Designing a nanobody against UPF0102 protein DCR49_06690

The target is UPF0102 protein DCR49_06690 from Delongbacteria bacterium, with this sequence: MVTSKTDNKKTGNMGEDIAAQFLEDKGFRIIQRNFRYSTFGEIDIIAKQNEYLVFIEVKTYKTEEFGEPFLLVNRKKQEKIRKLAQIFMLQKKITDIDCRFDVIGIKIGKGDLGNLINHIDNAF

The starting nanobody, numbered sequentially like the target, is: QVQLVESGGGLVQPGGSLRLSCAASGFTFSDYDMNWYRQVPGQGLEWVTSILPQGLTIYADSVKGRFTVSRDNPKSTVSLQMNSLKPEDTGVYYCMAELDPDRGLKHWGQGTQVTVSS

Every structure and every effect on binding described here is a computer prediction, not a measurement.

What happens with S50→T and L52→I in the binder's CDR2, where S50 rests against target Y37 and L52 against target I87 and L90? Predicted binding is sharply reduced, and the mutant cannot be placed reliably. Both substitutions add a branch near the backbone, which may crowd the interface. The starting design remains the template, the best so far, on which each mutant is built.

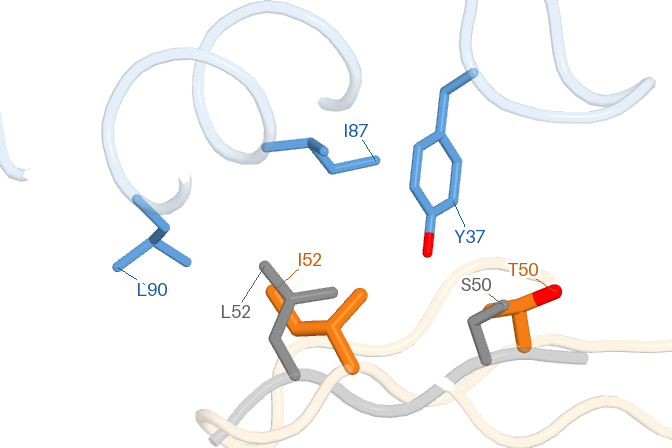
S50→T and L52→I near target Y37, I87 and L90, with old side chains gray, new ones orange and target residues blue. Throughout, dashed lines are the polar contacts of just the one model drawn; the text counts only contacts that most of the models share.

How does L52→M fare alongside I58→S? Binder L52 meets target I87 and L90, while I58, also in CDR2, touches target Y37, F40, K83 and I87. The pair badly underperforms in silico, with no dependable binding position. Serine probably leaves a largely hydrophobic patch uncovered, though methionine may share the blame.

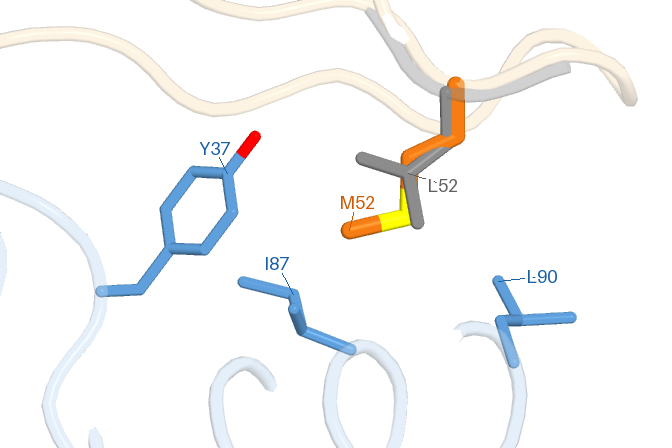
L52→M, laid onto the template's pose, near target Y37, I87 and L90.

What about N35→G in CDR1, removing a side chain that only grazes target Y37? It is predicted to improve binding, and this mutant becomes the template. G35 makes no lasting contact itself. Binder D33 loses its hydrogen bond to target Y37, while in CDR3, P101 now meets target Q91 and D102 forms a salt bridge with target K92. The freed space may let the loops settle differently.

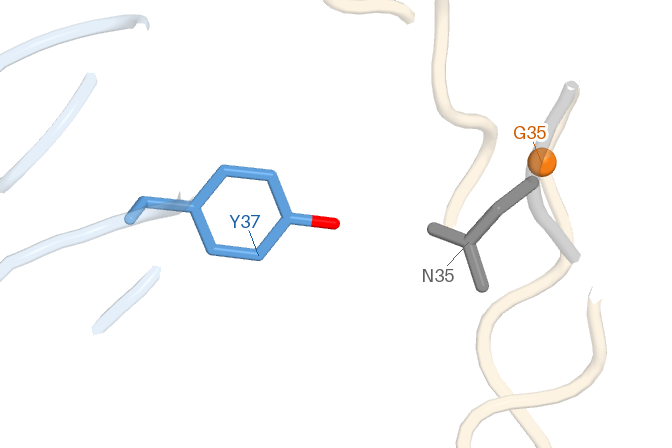
N35→G beside target Y37.

Can CDR2 take I58→F with Y59→S? Binder I58 now lies against target Y37, F40 and I87, and Y59 just brushes target F40. The predicted effect is strongly negative, and the complex is too uncertain to interpret. A rigid ring may not fit where isoleucine did, or the lost tyrosine may have supported the binder's own structure.

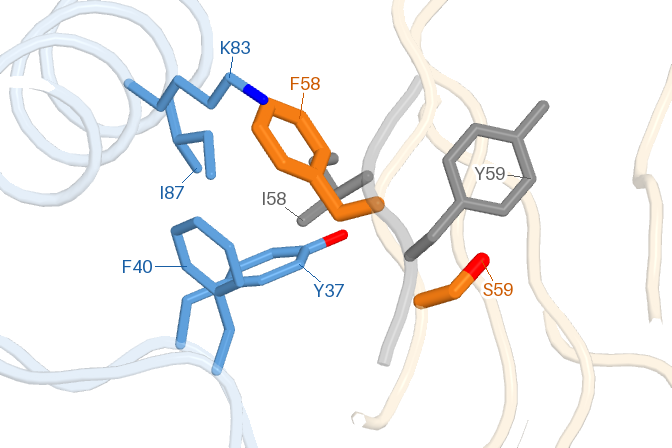
I58→F and Y59→S near target Y37, F40, K83 and I87.

Suppose D33→G in CDR1 accompanies I58→P? Binder D33 now hydrogen-bonds to target Q91, and I58 covers target Y37, F40 and I87. This is predicted to be severely deleterious, and no credible arrangement emerges. Glycine gives up the side-chain bond, while proline shortens the hydrophobic reach and constrains the backbone. Either could be responsible.

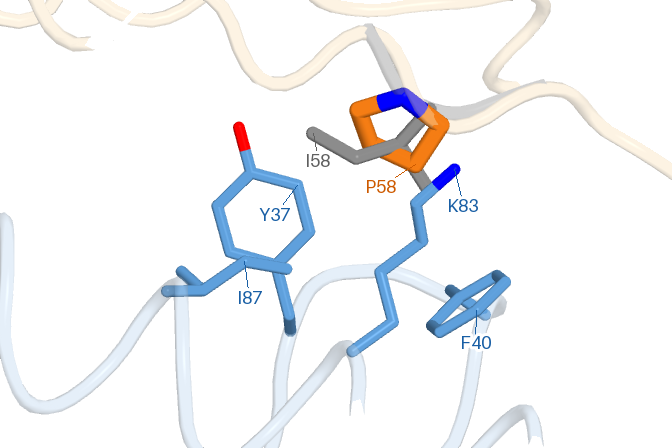
I58→P, laid onto the template's pose, near target Y37, F40, K83 and I87.

What does S50→T do alone, given that binder S50 both touches and hydrogen-bonds to target Y37? Predicted binding is reduced. Threonine keeps both interactions, so the contacts do not explain the loss. Its extra methyl group may be awkward in a snug space.

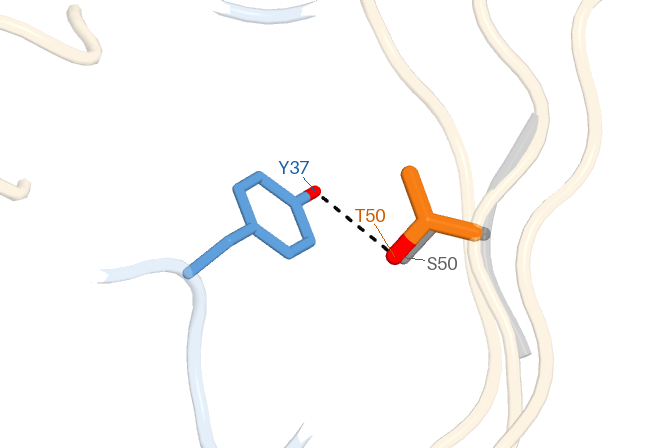
S50→T beside target Y37.

And L56→M, where the CDR2 leucine lies along the target helix at K83, Q86, I87 and L90? The mutant underperforms in silico. Methionine keeps target Q86 and I87 but loses K83 and L90, suggesting that leucine's branched end covers this surface better than an unbranched, flexible chain.

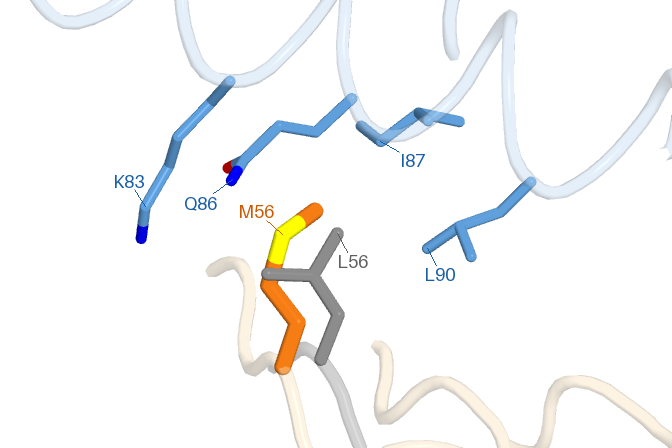
L56→M near target K83, Q86, I87 and L90.

What if S50→T is paired with P101→E, changing both the binder's serine bonded to target Y37 and its proline against target Q91? The predicted effect is negative and large, with no trustworthy placement. Threonine alone cost less, so glutamate probably adds to the damage, perhaps by bringing charge to a close contact.

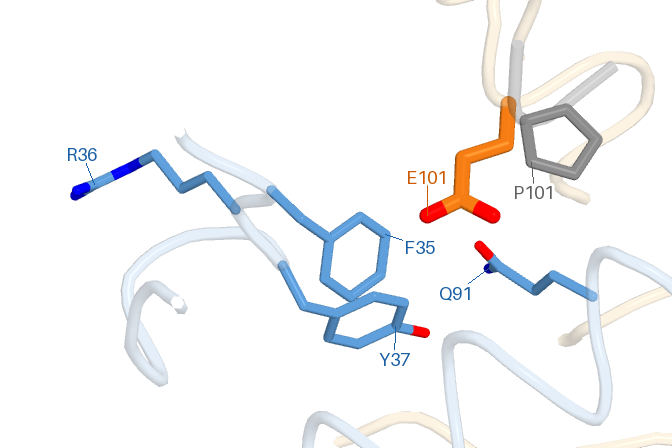
P101→E, laid onto the template's pose, near target F35, R36, Y37 and Q91.

How does L56→Q compare, at the leucine spanning target K83, Q86, I87 and L90? It is predicted to impair binding severely, leaving the binder's position unresolved. Glutamine is similar in size but polar. Since methionine cost less, this position seems to need hydrophobic character first and the right shape second.

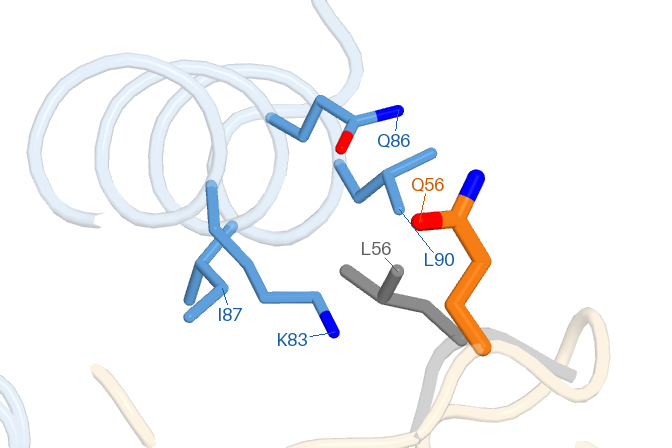
L56→Q, laid onto the template's pose, near target K83, Q86, I87 and L90.

What follows from D33→L with P101→N, when both old binder residues contact target Q91, the aspartate through a hydrogen bond? The pair is predicted to be beneficial and enters the template. L33 nestles against target Y37 and L90, while N101 holds no regular contact. Binder W47 gains target Y37, L52 gains Q86, and P53 gains L90. Meanwhile binder Q54 loses target L90, and L56 loses I87 and L90. Leucine bridging a target strand and the helix is a plausible source of the gain, though this mutant cannot separate the two substitutions.

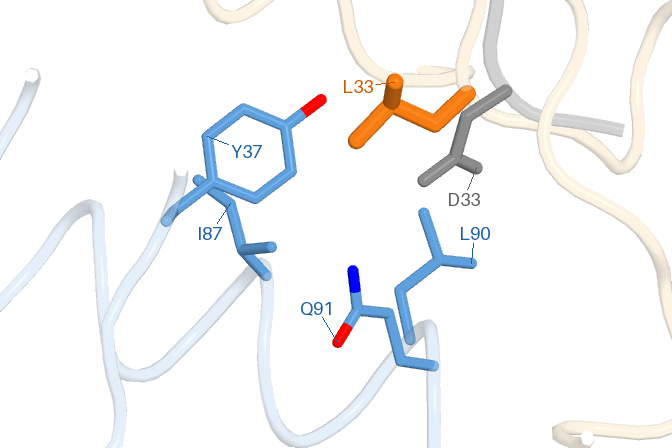
D33→L near target Y37, I87, L90 and Q91.

Does G104→D matter, at a CDR3 glycine with no persistent target contact? It is predicted to impair binding. The aspartate makes no lasting contact either, but binder E98 stops resting against target Y37, and binder Q54 gains a hydrogen bond to target Q86. The effect is presumably indirect, as glycine may permit a loop shape that positions E98.

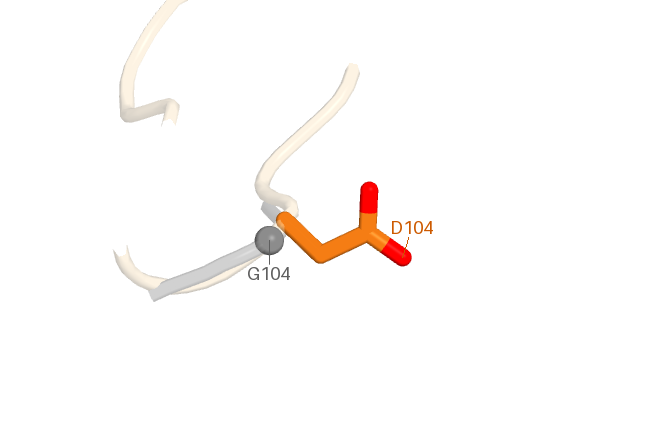
G104→D, with no target residue close enough to be drawn.

What of L52→S with D100→E? Binder L52 sits against target Q86, I87 and L90, whereas D100 in CDR3 has no consistent partner on the target. Predicted binding is greatly reduced, with no convincing complex. Losing leucine's hydrophobic surface is the likelier cause, although the longer acidic side chain is not tested alone.

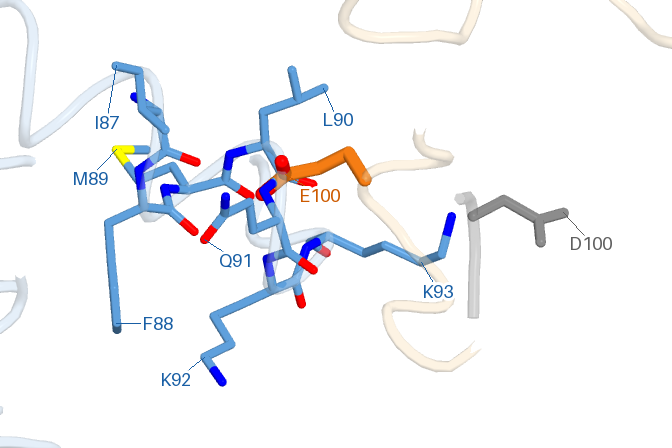
D100→E, laid onto the template's pose, near the target stretch from I87 to K93.

How do I58→W and D102→T fare together? Binder I58 touches target Y37, F40 and K83, and D102 no longer has a regular target contact. The combination is predicted to be highly deleterious, and its placement is unreliable. Tryptophan may be too bulky. Smaller and larger replacements at 58 have both done poorly, though always with a second substitution.

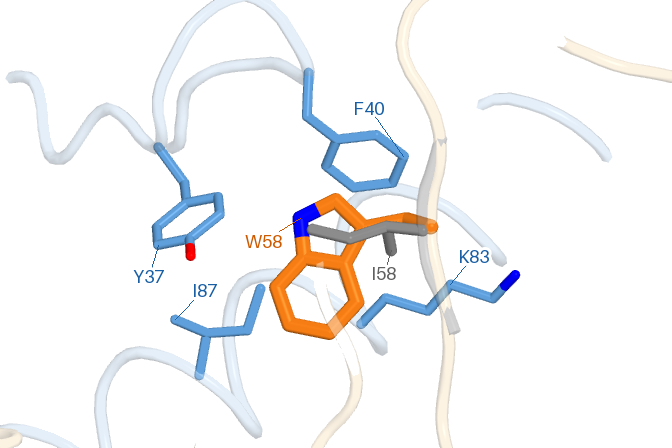
I58→W, laid onto the template's pose, near target Y37, F40, K83 and I87.

What comes of D31→K with N101→P? Binder D31 in CDR1 skims target L90, and N101 has no lasting contact. The mutant outperforms the template in silico and replaces it. K31 still only skims target L90, but the restored P101 meets target Q91 again, and binder L56 picks up target Q86. Proline may steady CDR3 against the helix, although the charge reversal at 31 could also contribute.

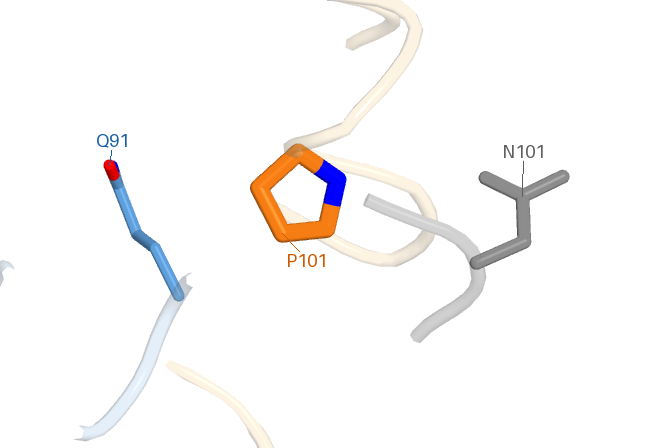
N101→P beside target Q91, with the old binder laid onto the new pose.

And S50→V with E98→S? Both old binder residues touch and hydrogen-bond to target Y37, and E98 in CDR3 also bonds to target Q91. The predicted effect is heavily negative, with no well-defined complex. Valine lacks a hydroxyl and branches like threonine, while serine is probably too short to replace glutamate, so the hydrogen bonding around target Y37 may collapse.

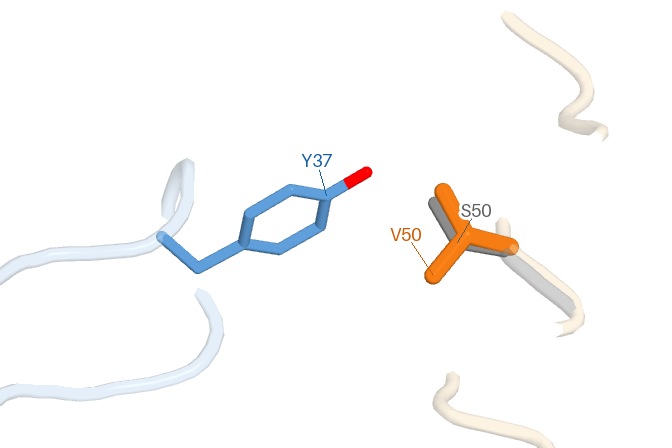
S50→V, laid onto the template's pose, beside target Y37.

The best design overall carries D31→K, D33→L and N35→G, with proline back at 101. Its predicted binding is greatly improved over the start, and its interface is modelled with confidence. Its sequence is: QVQLVESGGGLVQPGGSLRLSCAASGFTFSKYLMGWYRQVPGQGLEWVTSILPQGLTIYADSVKGRFTVSRDNPKSTVSLQMNSLKPEDTGVYYCMAELDPDRGLKHWGQGTQVTVSS

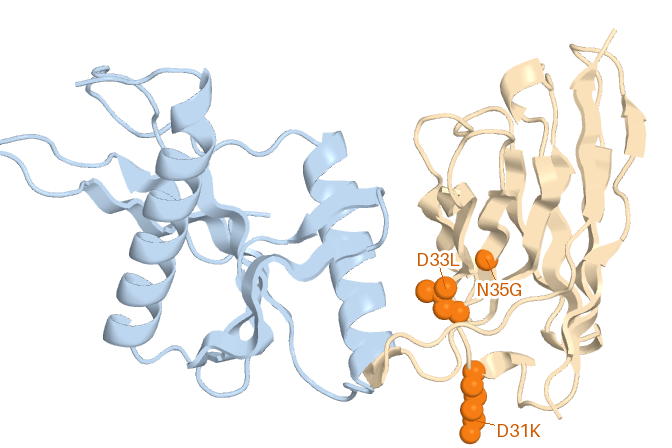
The final complex, with the target pale blue, the binder pale orange and side chains that differ from the start as orange spheres.

So what does this target want? The predictions favor hydrophobic cover over its Y37 and F40 and the helix face from K83 to Q91. Binder L33 spans target Y37 and L90, L52 and P53 meet the helix, and I58 reaches target Y37, F40 and K83. At binder position 56, leucine is preferred to methionine and far preferred to glutamine. In the framework, binder W47 covers target Y37, S38 and F40, and the binder's own Y37 hydrogen-bonds to target S38.

The predictions also favor well-placed polar partners: a small serine at binder position 50 for target Y37, glutamate at 98 for target Y37 and Q91, and the backbone of T57 for target K83. Glycine suits binder positions 35 and 104, and proline appears to suit 101, beside target Q91. They argue against branching at 50, polarity at 56 and aspartate at 104. Replacing binder L52, I58 or E98 also looks risky, though that evidence comes only from paired substitutions.